Scientist: Our target is TusB, a sulfurtransferase complex subunit from Dasania: MSSLHIVNKSPLSHSCLDECLSCCQQGDELLLIEDGVLALSSLKPQQLDKLNALGLQPYVLAADVAARGLSTRLLPPFQSCDDTGFVDLCVKHPKSISWF

The starting binder is a 117-residue nanobody: QVQLQESGGGLVQPGGSLRLSCAASGSVGSFYFVGWYRQAPGKQREPVAISLRSGSLSYAEPVKGRFTISRDNAQNKVYLQMNSLKPEDTAVYYCWLLDSEGFEQSWGQGTQVTVSS

Backbone model:
Amino acid sequence: MSSLHIVNKSPLSHSCLDECLSCCQQGDELLLIEDGVLALSSLKPQQLDKLNALGLQPYVLAADVAARGLSTRLLPPFQSCDDTGFVDLCVKHPKSISWF
Amino acid sequence: QVQLQESGGGLVQPGGSLRLSCAASGSVGSFYFVGWYRQAPGKQREPVAISLRSGSLSYAEPVKGRFTISRDNAQNKVYLQMNSLKPEDTAVYYCWLLDSEGFEQSWGQGTQVTVSS
Repeated sequence: MSSLHIVNKSPLSHSCLDECLSCCQQGDELLLIEDGVLALSSLKPQQLDKLNALGLQPYVLAADVAARGLSTRLLPPFQSCDDTGFVDLCVKHPKSISWF
Repeated sequence: QVQLQESGGGLVQPGGSLRLSCAASGSVGSFYFVGWYRQAPGKQREPVAISLRSGSLSYAEPVKGRFTISRDNAQNKVYLQMNSLKPEDTAVYYCWLLDSEGFEQSWGQGTQVTVSS
């Protein structure tokens, strides 16, 4: 049973992303929203290693990326997700876990 | 926890109209997304109408121009106005929402809509 993980806090000020990555399993998906999209400019090498080990390509919510001027930082492993994509991710996974 | 209850389903003749209502109760905050899905017998659940962030609306192609989603924030209710109903609209209709506080999704138990002569 796969889970959707949602992180909305900046990795610069919170450990939510690190806590999330310690719980992720293969088949899970990760969505960064609000200040969580600041990972685009502040991802640590250890976090990248963990993403690669899990085969995770995190989604970032496009509206939140644009609102923070981060569109030019959208590079692998990150992938963009619009509001319809957010809805689809929620419905695809029977379980979601929010990290605040 | 948010709890959802649909109402307003029933039997209606082709060309008729129904208005579905979804009442949200419990730890209700702001809705991030809210909408309607449907499931016909033997079919997979499919989206019908979703109210997205910033007031944007998404409708499934077969219902465009016939169905209208709306909401009453004061009463924590969501509506689906269904006009020009067709036999292929026969399904159980489910209310769905994503709350903005904890980003938890909730489903209602469903209301039957049957369109038949």

How does it sit, numbering each chain sequentially rather than by an antibody scheme?

Colleague: All structures and outcomes here are computed predictions, not assay results. The binder's Tyr32, Phe33, Tyr37, Trp96, Leu98 and Trp107 cover a helical target patch of Phe86, Val87, Cys90 and Val91. In CDR2, Leu52 meets target Asp83 and Arg53 pairs with target Asp64. In CDR3, Phe103 lies against target Ile6 and Ile33, while Gly102 and Gln105 supply hydrogen bonds.

Scientist: What happens on changing the binder's phenylalanine 33 to arginine?

Colleague: The variant is far less likely to bind, by the model, which finds no reliable pose. This CDR1 ring rests on target Asp83, Phe86 and Val87, a largely hydrophobic spot that probably suits a long, charged side chain poorly.

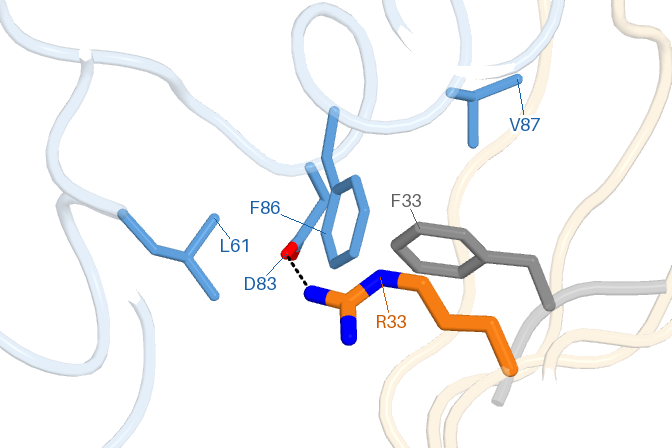
Phenylalanine 33 (gray) to arginine (orange), with target Leu61, Asp83, Phe86 and Val87 in blue. Each close-up shows one of several predicted models, with close polar atoms joined by dashes; the description keeps to bonds found in a majority of the models.

Scientist: And tyrosine 32 to asparagine, isoleucine 50 to threonine and phenylalanine 103 to proline?

Colleague: That is predicted to be very damaging, leaving the placement uncertain. Removing the rings that cover target Phe86, Ile6 and Ile33 is a plausible cause.

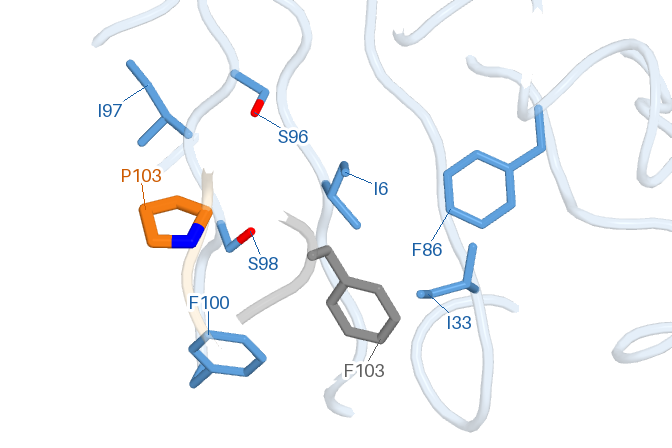
Phenylalanine 103 to proline, overlaid on the earlier pose, with target Ile6, Ile33 and Phe86.

Scientist: What about glutamate 101 to isoleucine?

Colleague: It is predicted to bind more tightly and becomes the incumbent, the design that further changes build on. Either CDR3 side chain only grazes target Phe100, so the contacts don't explain the gain.

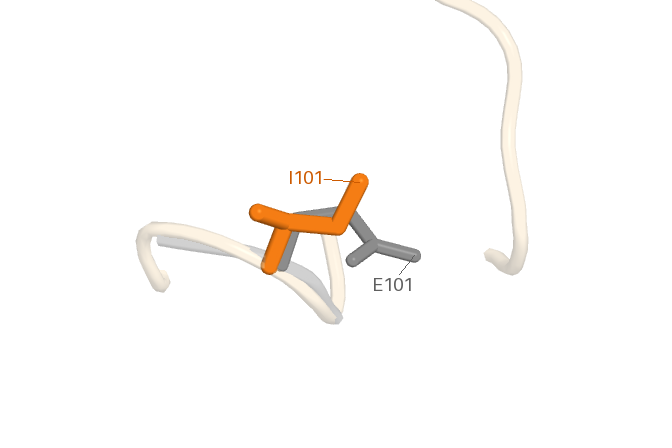
Glutamate 101 to isoleucine, with no target residue close enough to draw.

Scientist: Isoleucine 50 to valine, arginine 53 to serine and leucine 98 to phenylalanine?

Colleague: Far inferior to the incumbent by the score, with no dependable pose. Serine cannot keep arginine's salt bridges to target Asp64 and Asp83, and a ring at 98 may crowd target Phe86 and Cys90.

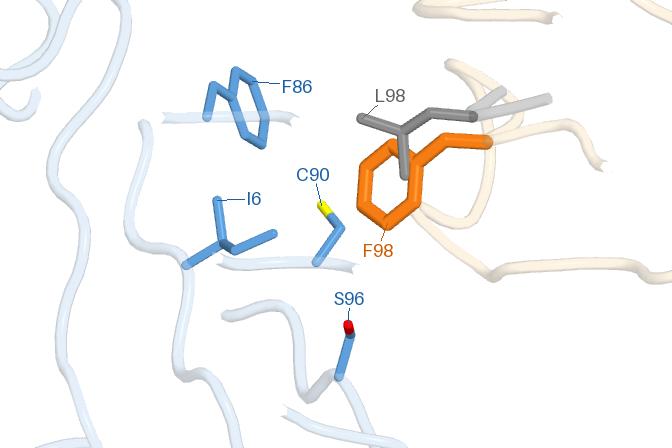
Leucine 98 to phenylalanine, with target Ile6, Phe86, Cys90 and Ser96.

Scientist: How do tyrosine 32 to glycine, serine 58 to arginine and phenylalanine 103 to tryptophan fare?

Colleague: The modelled interface deteriorates. Glycine gives up the contact with target Phe86, while tryptophan keeps target Ile33 but trades Ile6 for Phe86 and Phe100. Those losses may outweigh the new packing, including binder Ile50 against target Val87. Position 58 still just brushes target Thr84.

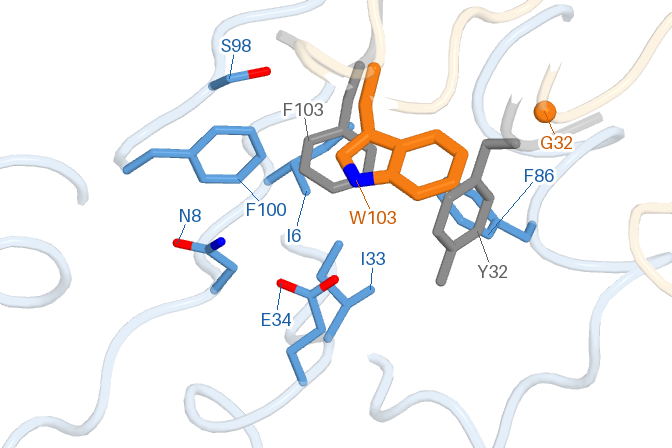
Phenylalanine 103 to tryptophan and tyrosine 32 to glycine, with target Ile6, Ile33, Phe86 and Phe100.

Scientist: Take leucine 52 to glutamine, leucine 98 to phenylalanine and isoleucine 101 to valine.

Colleague: Predicted binding is much weaker, and no clear pose emerges. The leucines normally contact target Asp83, Phe86 and Cys90. Bulk at 98 is again a suspect, though the accompanying changes prevent singling it out.

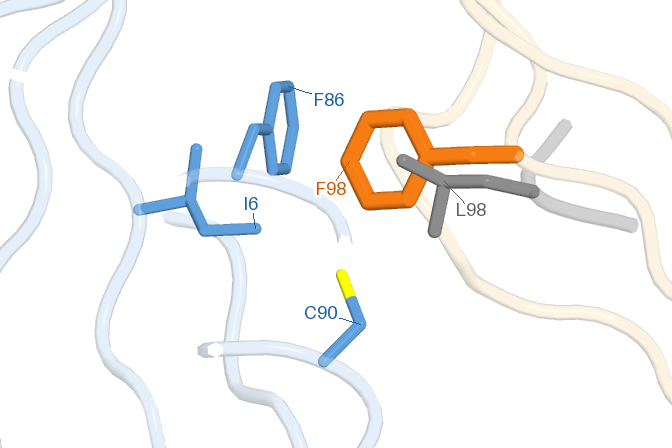
Leucine 98 to phenylalanine, with target Ile6, Phe86 and Cys90.

Scientist: Glycine 102 to aspartate, phenylalanine 103 to asparagine and glutamine 105 to valine?

Colleague: By the model, binding is far less likely and the pose unresolved. Asparagine probably covers target Ile6 and Ile33 poorly, and valine cannot reproduce glutamine's hydrogen bonds to the target backbone at Cys90 and His93.

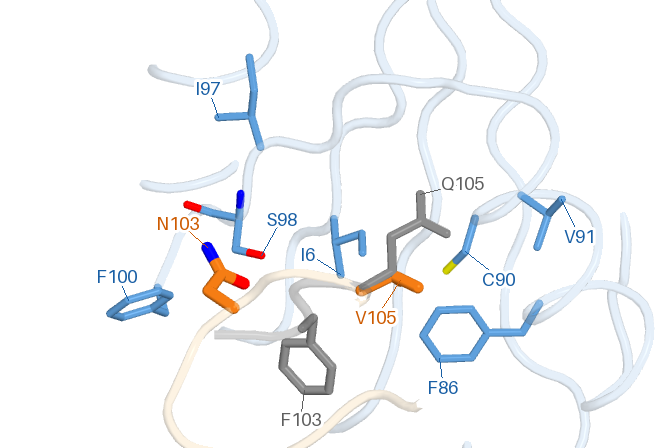
Phenylalanine 103 to asparagine and glutamine 105 to valine, overlaid on the earlier pose, with target Ile6, Cys90 and Ser98.

Scientist: What of phenylalanine 33 to tyrosine, leucine 52 to valine and phenylalanine 103 to tyrosine?

Colleague: This variant is inferior by the score. Packing persists, and Tyr33 and Tyr103 add hydrogen bonds to target Asp83 and Glu34, respectively. Perhaps those bonds don't repay the cost of stripping water from polar groups, or valine covers Asp83 less well.

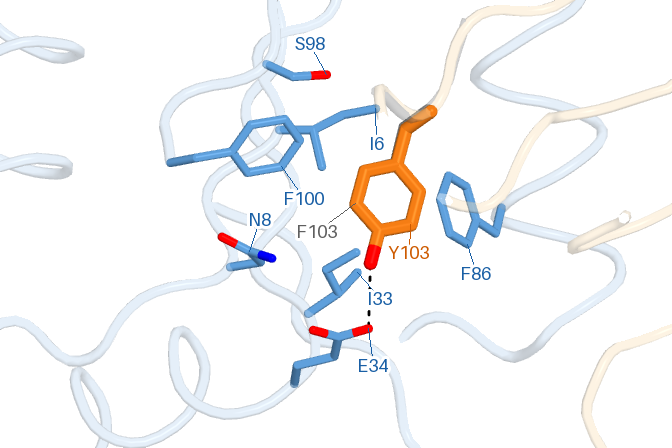
Phenylalanine 103 to tyrosine, with target Ile6, Ile33 and Glu34.

Scientist: And phenylalanine 33 to histidine, serine 58 to valine and isoleucine 101 to glutamate?

Colleague: The set is predicted to be tolerated, about level with the incumbent, which stays. Histidine keeps target Asp83 and Val87 but loses Phe86, and binder Ile50 settles against that same valine, possibly compensating. Positions 58 and 101 make little or no contact.

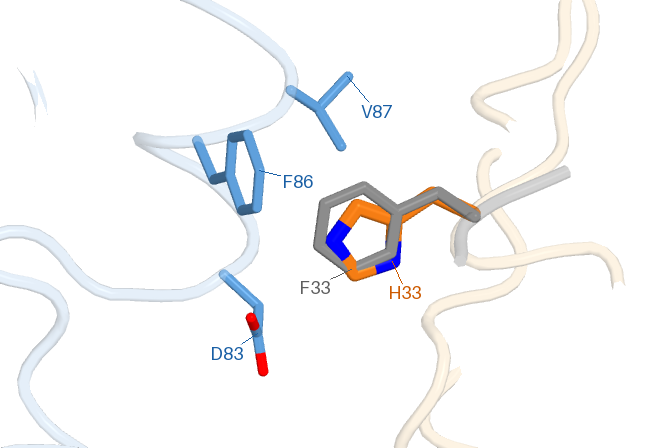
Phenylalanine 33 to histidine, with target Asp83, Phe86 and Val87.

Scientist: Leucine 52 to lysine, arginine 53 to lysine and tryptophan 96 to valine?

Colleague: Severely damaging in the prediction, with no trustworthy placement. Lysines could in principle complement target Asp64 and Asp83, but valine is probably too small to replace tryptophan over target Val87 and Val91.

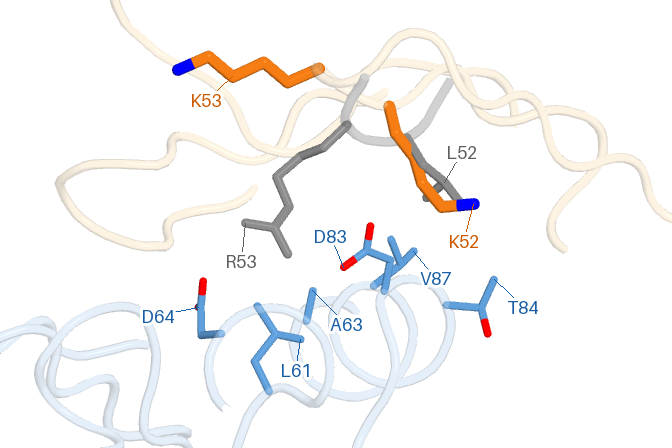
Leucine 52 and arginine 53 to lysine, overlaid on the earlier pose, with target Asp64, Asp83 and Thr84.

Scientist: What does serine 54 to aspartate do?

Colleague: It is predicted to bind more weakly. This CDR2 serine has no stable target contact, whereas aspartate brings a negative charge near target Asp83, suggesting repulsion.

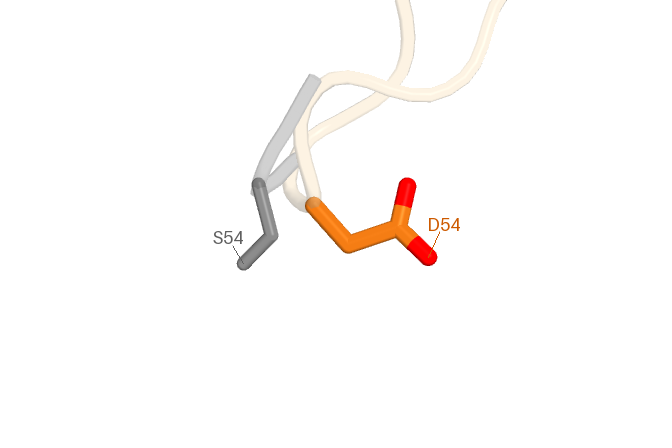
Serine 54 to aspartate, with no target residue close enough to draw.

Scientist: Tyrosine 32 to lysine, serine 58 to valine and isoleucine 101 to tyrosine?

Colleague: The model makes binding much less likely and offers no firm pose. Positions 58 and 101 scarcely reach the target in the incumbent, so losing the ring against target Phe86 seems the likeliest explanation.

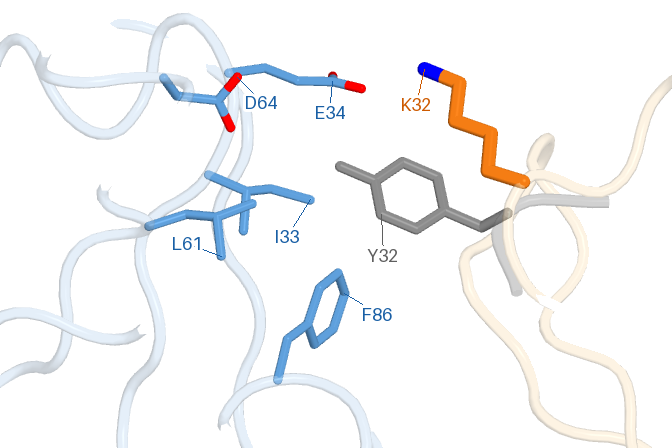
Tyrosine 32 to lysine, with target Glu34, Asp64 and Phe86.

Scientist: Consider phenylalanine 33 to asparagine, phenylalanine 103 to leucine and glutamine 105 to asparagine.

Colleague: That is greatly inferior by the score, and its placement is unclear. It removes rings from both the target helix and target Ile6 and Ile33, while the shorter amide at 105 may not reach the target backbone.

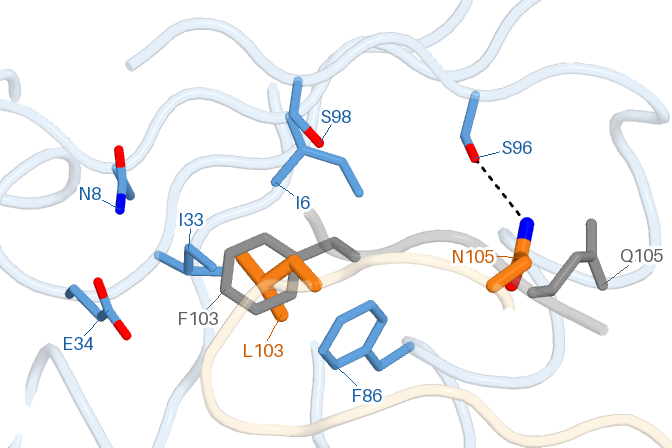
Phenylalanine 103 to leucine and glutamine 105 to asparagine, with target Ile6, Ile33 and Phe86.

Scientist: Tyrosine 32 to phenylalanine, tryptophan 96 to phenylalanine and phenylalanine 103 to glutamine?

Colleague: Much weaker binding is predicted, without a convincing pose. Polar glutamine presumably suits target Ile6 and Ile33 poorly, and the smaller ring at 96 may cover less of target Val87 and Val91.

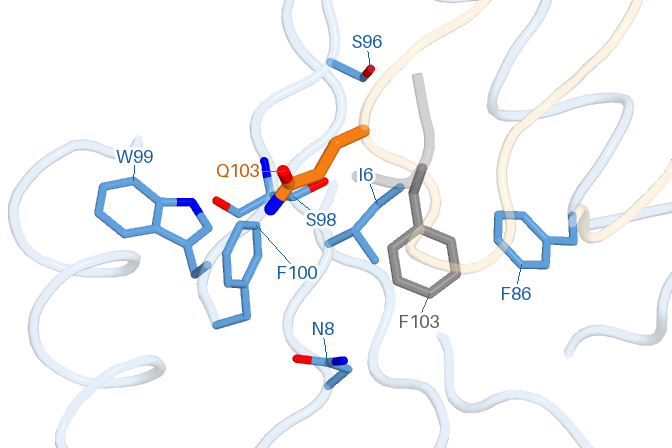
Phenylalanine 103 to glutamine, overlaid on the earlier pose, with target Ile6, Phe86 and Phe100.

Scientist: How about phenylalanine 33 to tyrosine, glycine 102 to aspartate and glutamine 105 to valine?

Colleague: The modelled interface deteriorates sharply. Tyr33 adds a hydrogen bond to target Asp83, and Asp102 keeps the backbone bond to target Ser98. However, Val105 loses the bonds to target Cys90 and His93, and binder Trp96 leaves target Val91, both plausibly costly. Binder Arg53 also exchanges target Asp64 for Glu34.

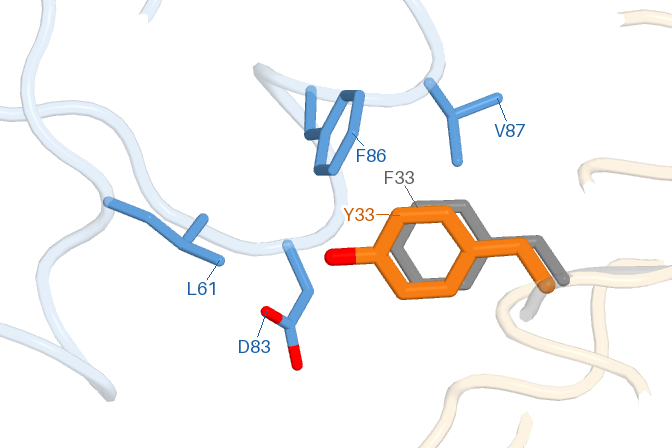
Phenylalanine 33 to tyrosine, with target Asp83, Phe86 and Val87.

Scientist: Phenylalanine 33 to histidine, serine 100 to glycine and isoleucine 101 to lysine?

Colleague: Together they are predicted to be advantageous, and all three enter the incumbent. Histidine retains target Asp83 and Val87 but not Phe86, while neither Gly100 nor Lys101 holds a lasting target contact. The contacts leave this gain unexplained.

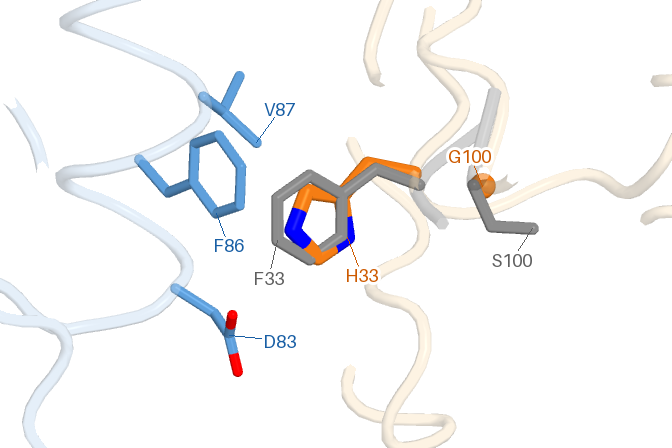
Phenylalanine 33 to histidine and serine 100 to glycine, with target Asp83, Phe86 and Val87.

Scientist: And phenylalanine 31 to methionine, leucine 52 to phenylalanine and lysine 101 to glutamate?

Colleague: The modelled interface improves, making this the incumbent. Where leucine meets only target Asp83, Phe52 also covers Thr84 and Val87. Binder His33 shifts from target Asp83 to Phe86, and binder Phe103 picks up target Ile6. Broader packing may explain the gain, since Met31 has no consistent contact and Glu101 merely skims target Phe100, but no change is isolated.

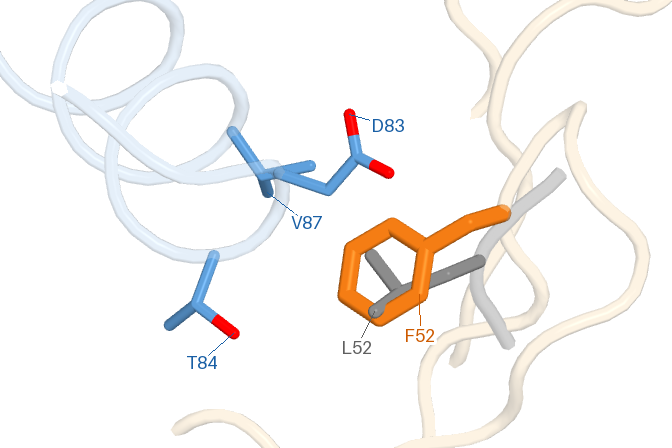
Leucine 52 to phenylalanine, with target Asp83, Thr84 and Val87.

Scientist: What follows from tryptophan 96 to leucine?

Colleague: Binding is less likely, by the model. Leucine hardly reaches target Val87 and Val91, and binder Leu98 moves from target Phe86 to Val87. Hydrophobicity alone appears insufficient without tryptophan's breadth.

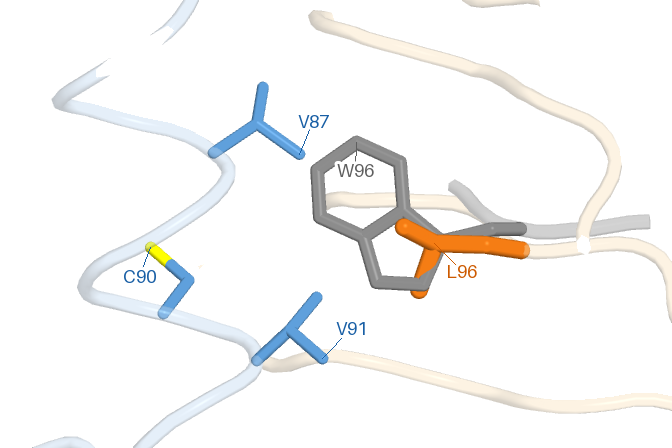
Tryptophan 96 to leucine, with target Val87, Cys90 and Val91.

Scientist: And glutamate 101 to isoleucine in this incumbent?

Colleague: It is essentially unchanged by the score, so glutamate stays. Only a glancing contact with target Phe100 disappears. This change's earlier benefit seems to depend on the surrounding sequence.

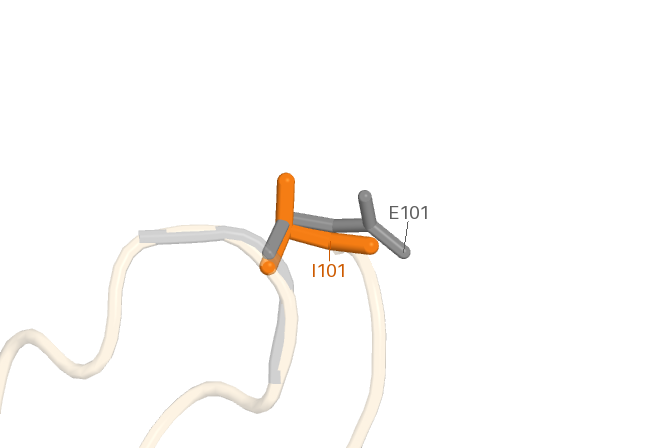
Glutamate 101 to isoleucine, with no target residue near enough to show.

Scientist: Which design comes out best overall?

Colleague: The one carrying Met31, His33, Phe52 and Gly100, with position 101 back at glutamate: QVQLQESGGGLVQPGGSLRLSCAASGSVGSMYHVGWYRQAPGKQREPVAISFRSGSLSYAEPVKGRFTISRDNAQNKVYLQMNSLKPEDTAVYYCWLLDGEGFEQSWGQGTQVTVSS

It is far superior to the start by the score, with moderate confidence in its predicted interface.

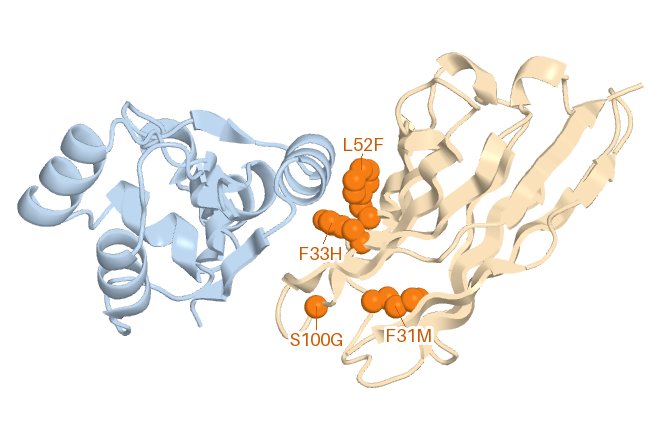
The final complex, with the target pale blue, the binder pale orange and side chains that differ from the start as orange spheres.

Scientist: So what does this target want from a binder?

Colleague: The predictions favor broad coverage of its helical Phe86, Val87, Cys90 and Val91. On the binder, that means rings at 32 and 52, histidine or phenylalanine at 33, tryptophan at 96 and leucine at 98, supported by Tyr37, Ile50 and Trp107. They also favor Phe103 against target Ile6 and Ile33, Gly102 bonding through its backbone to target Ser98, and Gln105 reaching the target backbone at Cys90 and His93.

Single changes argue against arginine at 33, leucine at 96 and a negative charge at 54, near target Asp83. Combined changes suggest, less certainly, avoiding extra bulk at 98 and replacements for Tyr32, Phe103 or Gln105. Added hydrogen bonds alone do not guarantee tighter predicted binding.